Mutations in a nanobody directed at Clostridioides Soj

Target, the Soj protein from Clostridioides: MKIISILSFKGGTGKTITSANMADILSVVHKKRVLLIDADKQGNLSQYFSKFEEKKGKGTAEMLLEDNANIHEYICKTENKNIDIITSNMYLYQADRMLFDSDRDKFSILKRLLEKVKNEYDFCIIDNAPSVDIVTINSLVASDEVIITVRADNFSLKGIKELLEQIENAKHVNKKIKFKGCIITHYQNNDVNNQFITLLQNICKVFETVIRLNKNVAESTFYQKTIMKYNKRCGATIDYKKLVNEYLNIE

Starting nanobody: EVQLVESGGGLVQPGGSLRLSCAASGRMSDLYLMGWFRQAPGQEREFVALIGDDGKHTDYSDSAKGRFTISRDNAKNTVYLQMNSLKPEDTGVYFCAAIPEDDLSDLYWGQGTQVTVSS

This is the structural model for those sequences.
Amino acid sequence: MKIISILSFKGGTGKTITSANMADILSVVHKKRVLLIDADKQGNLSQYFSKFEEKKGKGTAEMLLEDNANIHEYICKTENKNIDIITSNMYLYQADRMLFDSDRDKFSILKRLLEKVKNEYDFCIIDNAPSVDIVTINSLVASDEVIITVRADNFSLKGIKELLEQIENAKHVNKKIKFKGCIITHYQNNDVNNQFITLLQNICKVFETVIRLNKNVAESTFYQKTIMKYNKRCGATIDYKKLVNEYLNIE
Amino acid sequence: EVQLVESGGGLVQPGGSLRLSCAASGRMSDLYLMGWFRQAPGQEREFVALIGDDGKHTDYSDSAKGRFTISRDNAKNTVYLQMNSLKPEDTGVYFCAAIPEDDLSDLYWGQGTQVTVSS
């Protein structure tokens, strides 16, 4: 099982949409078994594949807090037979604080849980909050690869450099972790966007495929559908299919 | 950051009407999509209606068509849902949702307002 963390240093970078659409394309087009983990208290990933629920006892927060948790009790089926999900709720705020105050090994909980299902899925995609807290550290300690989503209209490299440093620091506990690259989102073909991409390429790996700014993405999000389910033929669907091909090193 | 505040919920008899309002604050940029979802106890949150930034692009769920009307006032960053001919099955928490024009990637939610239709 390949475990992939999707990160951003702020909201609005296309993090959750990228997590959702990568999973949908990996499962539908490439016939892969995918486990999704919603590790963001906003629960936006959960909306694409399961109900956004404020129910107690069944989410990522509760799983991380339970002594000797059985991960299978937290895995929800989706309408897609090849995608299962562990959903998020507002209790993620409590989990971070409770784990911070805990005496137990608080950084490797997710890693140990995911070992129990490593033969059941081809990929696990973790949609992280844009903060570096104990939940995010659990994701990094468990992950094989990290992807950062970045808007093409970003003004500075500071936040991205800080995330790259956190990935490097995570190597002290997780020696297998690798930065896979940045995915450019909200792309428009103009000098500002292209100059930023060039600057970013000087400091880290950047995916060749860009995700163009596209109103179909907003519409698909509003209807709680992946872009391929919303509009199979739009530019954003083409962009995400190319992105997954690049990720898999095909074509 | 967008903050959404719903109002206008309450108790109403079957066949009655309510008007929900949702005001957006914390951002001065235009909102692209605004709309409404609802959730009955033990049920999935479901789409009710949406409206685009021109005030003309609208869509409704099958249960809302012909009974509910969505509108918006861009000067106030406010969306409205006029609910007529209310039925007991319309009971639930109604959530406002919005997507800003400069951030097409994430959906912002309000806290919700309770609508109860009972005899």
């Amino acid at each position: 099982m390949k475990i992939i963390s999707i990160l951003s240093f702020k909201g609005g970078t296309g993090k959750t949409i990228t997590s959702a659409n990568m999973a949908d394309i990996l499962s539908v087009v490439h016939k892969k078994r995918v486990l999704l983990i919603d590790a963001d208290k906003q629960g936006n990933l959960s909306q694409y594949f399961s109900k956004f629920e404020e129910k107690k006892g069944k989410g990522t927060a509760e799983m991380l807090l339970e002594d000797n948790a059985n991960i299978h009790e937290y895995i929800c089926k989706t309408e897609n037979k090849n995608i299962d999900i562990i959903t998020s709720n507002m209790y993620l705020y409590q989990a971070d604080r409770m784990l911070f105050d805990s005496d137990r090994d608080k950084f490797s909980i997710l890693k140990r849980l995911l070992e129990k299902v490593k033969n059941e899925y081809d990929f696990c995609i973790i949609d992280n909050a844009p903060s570096v807290d104990i939940v995010t550290i659990n994701s990094l300690v468990a992950s094989d690869e990290v992807i950062i989503t970045v808007r093409a209209d970003n003004f500075s490299l500071k936040g991205i450099k800080e995330l790259l440093e956190q990935i490097e620091n995570a190597k002290h506990v997780n020696k297998k972790i690798k930065f896979k690259g940045c995915i450019i989102t909200h792309y428009q073909n103009n000098d500002v966007n292209n100059q930023f991409i060039t600057l970013l390429q000087n400091i880290c790996k950047v995916f060749e495929t860009v995700i163009r700014l596209n109103k179909n993405v907003a519409e698909s999000t509003f209807y709680q559908k992946t872009i391929m389910k919303y509009n199979k033929r739009c530019g954003a669907t083409i962009d995400y299919k190319k992105l997954v091909n690049e990720y898999l090193n095909i074509e | 950051e967008v903050q959404l505040v719903e109002s206008g919920g309450g108790l109403v008899q079957p066949g009655g009407s309510l008007r929900l309002s949702c005001a957006a604050s914390g951002r001065m940029s235009d909102l692209y999509l605004m709309g409404w979802f609802r959730q009955a106890p033990g049920q999935e949150r479901e789409f009710v209606a949406l409206i685009g930034d021109d005030g003309k692009h609208t869509d409704y769920s099958d249960s809302a068509k012909g009974r509910f009307t969505i509108s918006r006032d861009n000067a106030k960053n406010t969306v409205y849902l006029q609910m007529n001919s209310l039925k007991p099955e319309d009971t639930g928490v109604y959530f406002c949702a919005a997507i800003p024009e400069d951030d097409l990637s994430d959906l912002y939610w309000g806290q919700g307002t309770q609508v109860t239709v009972s005899s």

The site centres on a target helix bearing K215, A218, E219, T221, F222 and Y223. Nanobody residues L33, F37, F47, L50, A97, I99 and L107 gather around target F222, while the CDR3 loop reaches toward target R151 and the glycine-rich loop around G12. Numbering runs sequentially along each chain and follows no antibody scheme. All structures and binding effects here are model predictions, not experimental measurements. Each mutant is built on, and compared with, the best design so far, called the template.

The first mutant combines L50P in CDR2 with D102L in CDR3. L50 lies against target F222 and Y223, and the backbone of D102 hydrogen-bonds to target R151. The pair is expected to weaken the complex greatly and is dropped. The mutant cannot be placed reliably on the target, so its contacts are unknown. Proline may distort the CDR2 strand, and leucine removes a negative charge near an arginine, but the effects cannot be separated.

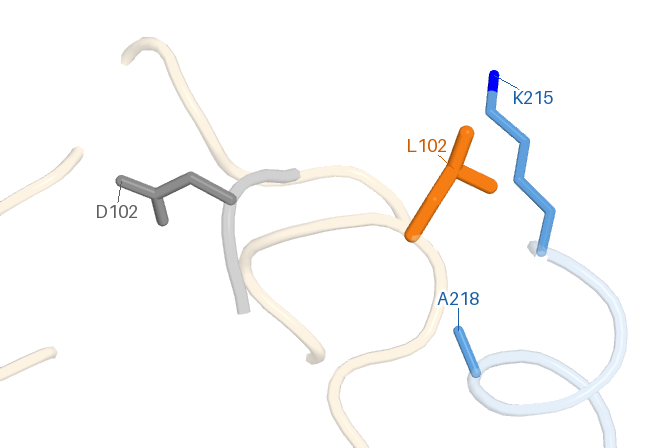
D102L near target K215 and A218, with the mutant laid onto the template's pose, the old side chain in gray, the new one in orange and target residues in blue. In every panel, a dashed line is a polar contact in that particular model; the text counts only contacts that most of the models share.

Y32R and L33I alter neighbours in CDR1, where Y32 rests on target K215 and A218, and L33 on target E219 and F222. Set against the template, this mutant is predicted to be a much weaker binder. Again no dependable binding mode emerges. An arginine beside target K215 could be repelled, although either mutation may contribute.

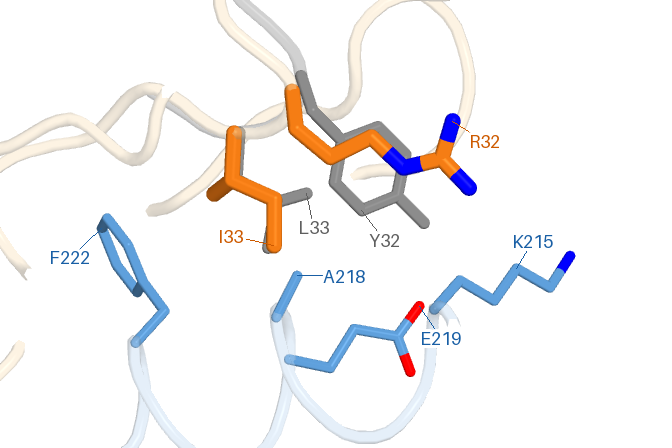
Y32R and L33I with target K215, A218, E219 and F222.

L33F alone enlarges the side chain that meets target E219 and F222. It amounts to a large downgrade in predicted binding, and the template stands. The mutant's position on the target is uncertain, but a plausible reading is that a rigid ring does not fit the space leucine occupies.

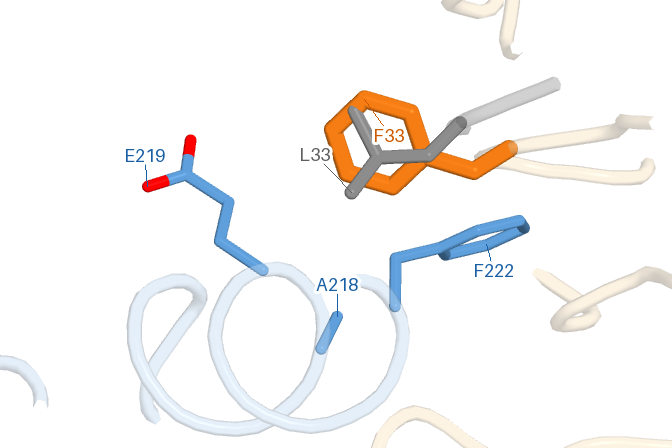
L33F with target A218, E219 and F222.

H57R changes a CDR2 residue that has no consistent contact with the target. The mutation is expected to strengthen the complex, and the mutant becomes the template. R57 forms a salt bridge with target E219. Arginine is longer than histidine and reliably positive, which probably lets it reach this carboxylate without displacing an existing contact.

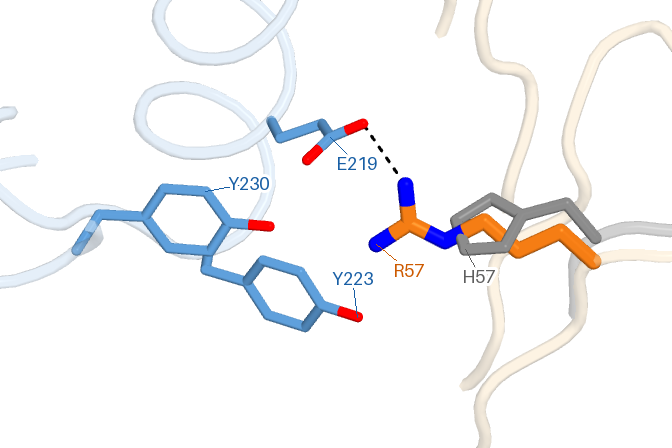
H57R with target E219, Y223 and Y230.

The next mutant pairs L33I with L104Y. L33 touches target E219 and F222, while L104 in CDR3 touches target L213 and A218 and shares a backbone hydrogen bond with the latter. The mutant is predicted to bind about as well as the template, and neither mutation is kept. I33 retains the partners of leucine. Y104 leaves A218, lies against target I17, H186, L213 and V217, and hydrogen-bonds to H186 and the backbone of R212 and N214. Binder E44, meanwhile, approaches the like charge of target E54. Gains and costs may cancel.

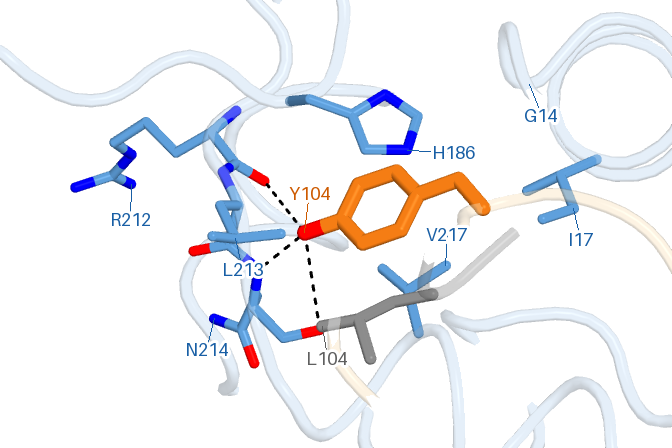
L104Y with target I17, H186, R212, L213, N214 and V217.

Y32S shrinks a residue that contacts target K215 and A218 and, in this template, hydrogen-bonds to E219. The accompanying I99Y enlarges a CDR3 residue seated against target A218, T221 and F222. Together they are a severe setback for predicted binding and are discarded. S32 has no lasting target contact, Y99 loses T221, and binder F47 and L104 part from target F222 and L213, respectively. Serine probably leaves a gap, while the ring at 99 may push the surrounding residues out of position.

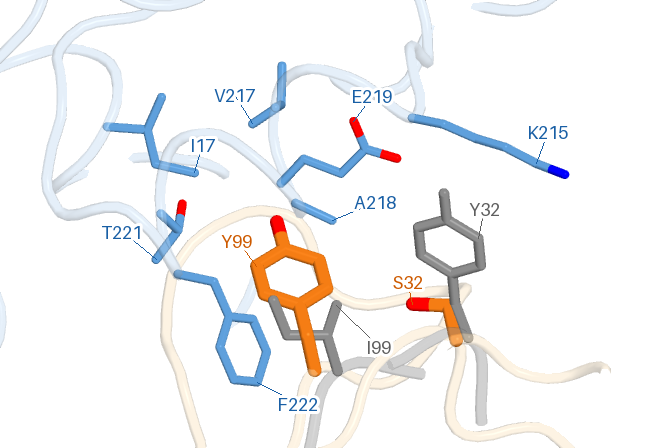
Y32S and I99Y with target K215, A218, E219, T221 and F222.

A98I and D106E both lie in CDR3. A98 only grazes target F222, and D106 hydrogen-bonds to the backbone of target G12. The pair is expected to weaken the complex, so the template is unchanged. I98 still only grazes F222, and E106 keeps the hydrogen bond while pressing closer to G12. Binder I99 loses target T221, which suggests that the added bulk shifts the loop, though the contacts offer little further explanation.

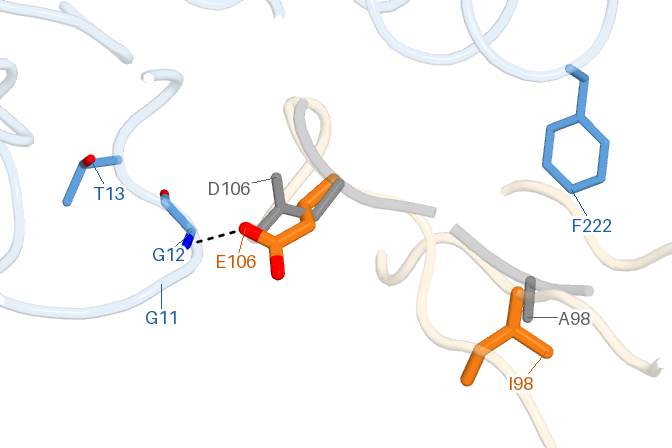
A98I and D106E with target G12 and F222.

Y32V on its own replaces the tyrosine that meets target K215, A218 and E219. This mutant is predicted to bind more weakly than the template and is set aside. V32 merely brushes A218 and cannot make the hydrogen bond to E219. New contacts from binder L33 to target A218 and from binder R57 to target Y223 apparently do not compensate. The reach of tyrosine along the helix seems to matter.

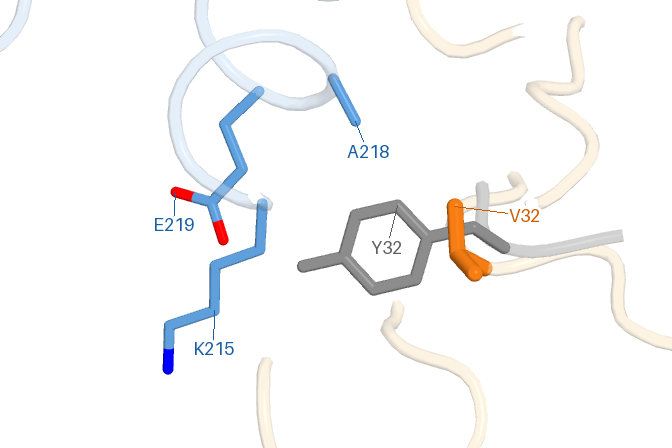
Y32V with target K215, A218 and E219.

I99V and D103G shorten two CDR3 side chains. I99 sits against target A218, T221 and F222, while D103 touches target G12 and forms a salt bridge with R151. The combination is an upgrade to predicted binding and becomes the template. V99 keeps the same partners, and the backbone of G103 hydrogen-bonds to target T221. Binder D102 takes over the salt bridge to R151 and touches target H186, as binder L104 moves from target L213 and A218 toward G14. The flexibility of glycine may permit this rearrangement, but neither mutation is tested alone.

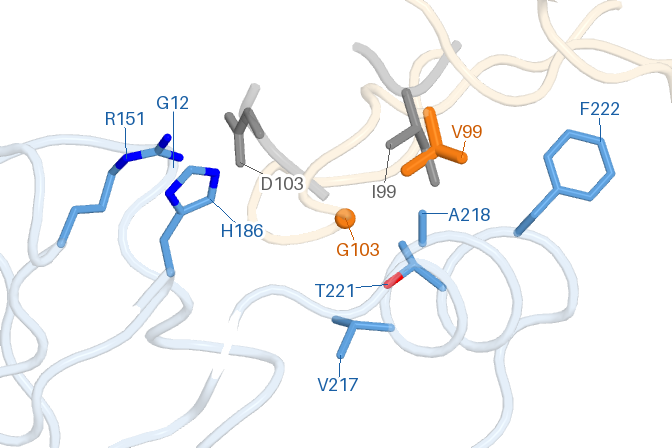
I99V and D103G with target G12, R151, A218, T221 and F222.

L107F changes a CDR3 residue that contacts target F222 and Q224. It is expected to weaken the complex and is not retained. F107 keeps F222 but exchanges Q224 for T221, and framework residue E44 loses target K51. As at position 33, leucine seems to fit beside F222 better than a bulkier ring does.

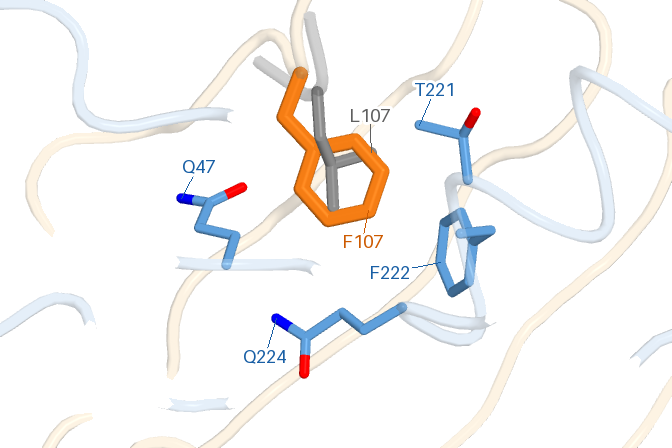
L107F with target T221, F222 and Q224.

L50P is now combined with D106Y. L50 rests on target F222 and Y223, and D106 in this template touches and hydrogen-bonds to target N44. Relative to the template, the mutant is a weaker predicted binder and is dropped. P50 keeps both aromatic partners, but binder F47 and A97 lose F222 and binder L104 loses target T185. Y106 touches N44 without the hydrogen bond. Looser packing around F222 and the missing polar contact could both contribute.

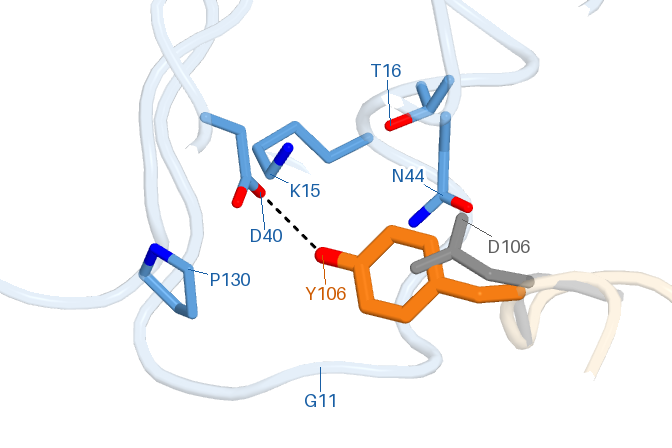
D106Y with target K15, T16, D40 and N44.

D102E is paired with L104Y. D102 forms a salt bridge with target R151 and touches H186, while L104 lies among target T13, G14, R151, T185 and H186. The pair counts as an upgrade to predicted binding and gives a new template. Y104 nestles among target G14, I17, T185, H186, I211, R212 and V217, with hydrogen bonds to the backbone of G14 and R212. E102 moves to target L213 and K215, and binder E101 takes up the salt bridge to R151. The backbone bond of binder G103 switches from target T221 to A218, and binder Y32 loses its bond to target E219. Tyrosine seems suited to a pocket offering both nonpolar surface and backbone partners. Since L104Y brings no net gain alongside L33I, any benefit probably depends on its context, and D102E may share the credit.

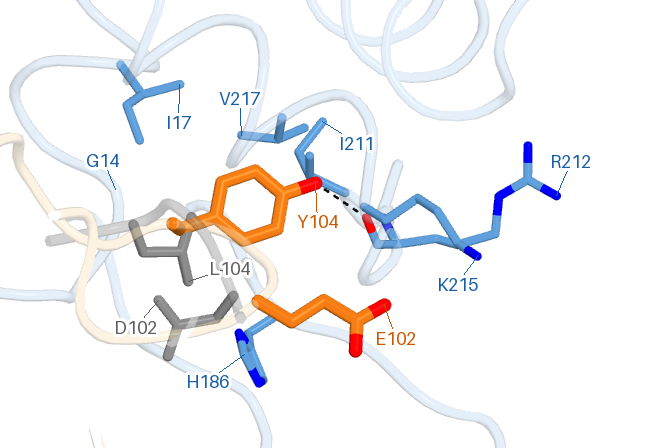
D102E and L104Y with target G14, I17, H186, I211, R212, K215 and V217.

G103E and S105D place acids on either side of binder Y104. G103 shares a backbone hydrogen bond with target A218, and S105 lightly contacts target G12, I17 and T221. The mutations are expected to weaken the complex and are not kept. D105 hydrogen-bonds to the backbone of target T13 and G14, but E103 loses the bond to A218 and only skims R151. Binder E101 loses its salt bridge, and binder E102 leaves target K215. The acids may crowd an already negative loop and disturb its shape.

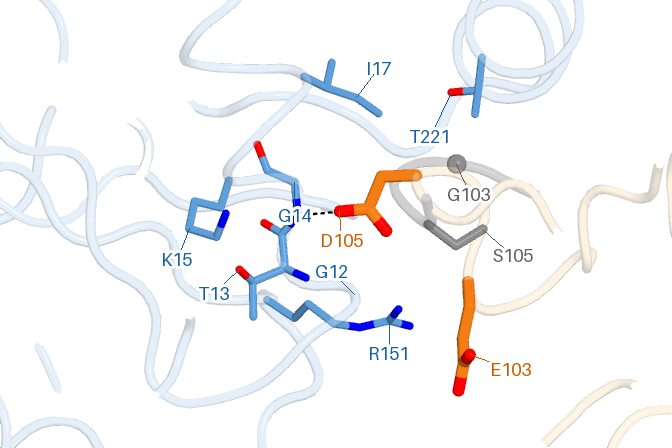
G103E and S105D with target G12, T13, G14, I17 and R151.

Y104D and D106K replace the tyrosine in the pocket between target G14 and R212 and the aspartate bonded to target N44. The mutant is predicted to be a weaker binder than the template, which stays. D104 gives up the pocket and makes only a backbone hydrogen bond to target T221. K106 has glancing contact with target Q42, N44 and T221, and binder G103 loses its bond to target A218. A small charged residue is probably a poor substitute for the buried ring, though the charge reversal at 106 may also cost something.

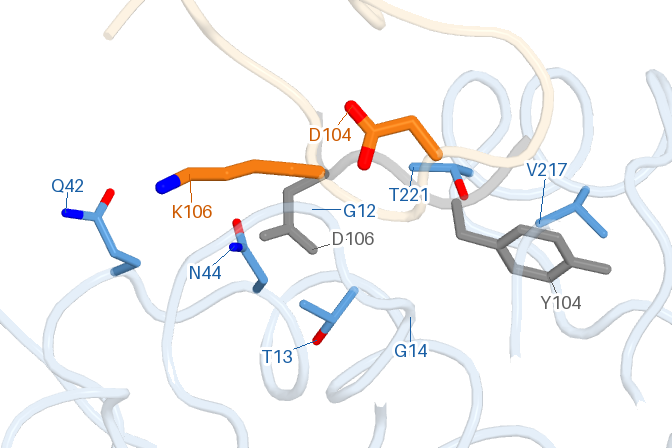
Y104D and D106K with target G14, Q42, N44, V217 and T221.

L33R replaces a leucine that now touches target A218, E219 and F222, and Y104M replaces the pocket tyrosine. The result is a large downgrade in predicted binding, and both are discarded. R33 forms a salt bridge with E219 but abandons the nonpolar contacts, while M104 reaches only target G12. Binder G103, D106 and L107 also lose contacts with target A218, N44 and Q224, respectively. The added salt bridge apparently cannot offset so much lost packing.

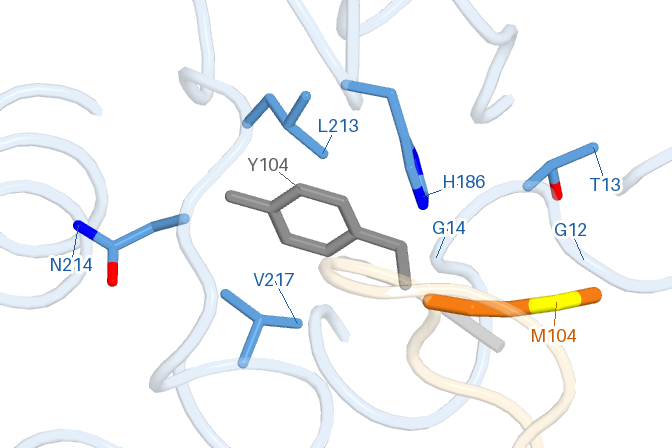
Y104M with target G12, G14, H186 and V217.

S105D and D106K alter the serine lying loosely near target G12, I17 and T221 and the aspartate bonded to target N44. They are expected to weaken the complex and are not adopted. D105 hydrogen-bonds to the backbone of target K15, T16 and I17, but K106 loses N44 and only brushes target G11, G12 and T221. As in the other S105D mutant, binder E101 loses its salt bridge to target R151 and binder E102 leaves target K215. Drawing position 105 into the glycine-rich loop may therefore pull CDR3 away from other partners.

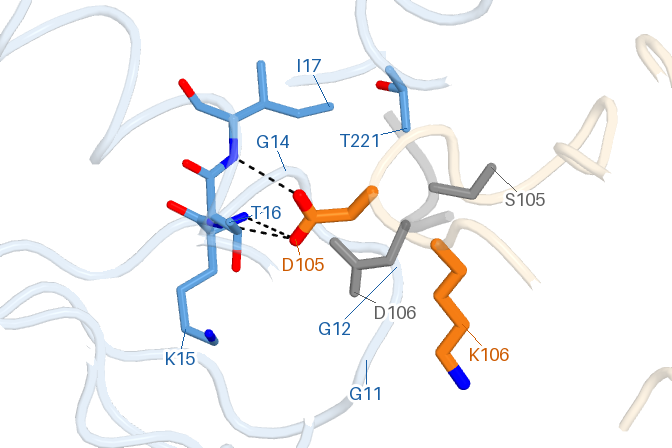
S105D and D106K with target G12, G14, K15, T16 and I17.

The best design carries H57R, I99V, D102E, D103G and L104Y. It is predicted to bind far better than the starting nanobody, and its interface is modelled with confidence.

Final nanobody: EVQLVESGGGLVQPGGSLRLSCAASGRMSDLYLMGWFRQAPGQEREFVALIGDDGKRTDYSDSAKGRFTISRDNAKNTVYLQMNSLKPEDTGVYFCAAVPEEGYSDLYWGQGTQVTVSS

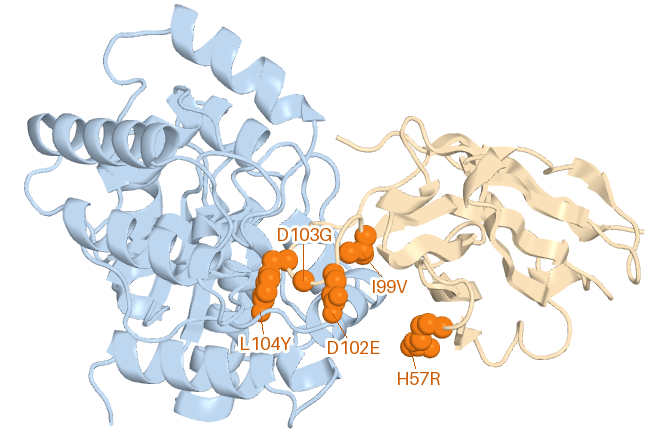
The final complex, with the target in pale blue, the nanobody in pale orange and side chains that differ from the start as orange spheres.

The predictions favor a close nonpolar fit around target F222 and Y223, supplied by binder L33, F37, F47, L50, A97, V99 and L107, with aliphatic side chains at 33, 99 and 107. Along the same helix they favor tyrosine at binder position 32, arginine at 57 to pair with target E219, and the D59 hydrogen bond to target Y223. In CDR3, the preferred arrangement has an acid at 101 or 102 facing target R151, glycine at 103, tyrosine at 104 in the pocket lined by target G14, I17, H186 and V217, and aspartate at 106 beside target N44. The clearest things to avoid are phenylalanine at 33 or 107 and a small side chain at 32. Proline at 50, tyrosine at 99, aspartate at 105 and replacements of D106 also look unfavorable, though each is seen only in combination. Added salt bridges and hydrogen bonds are predicted to help chiefly when the surrounding contacts survive.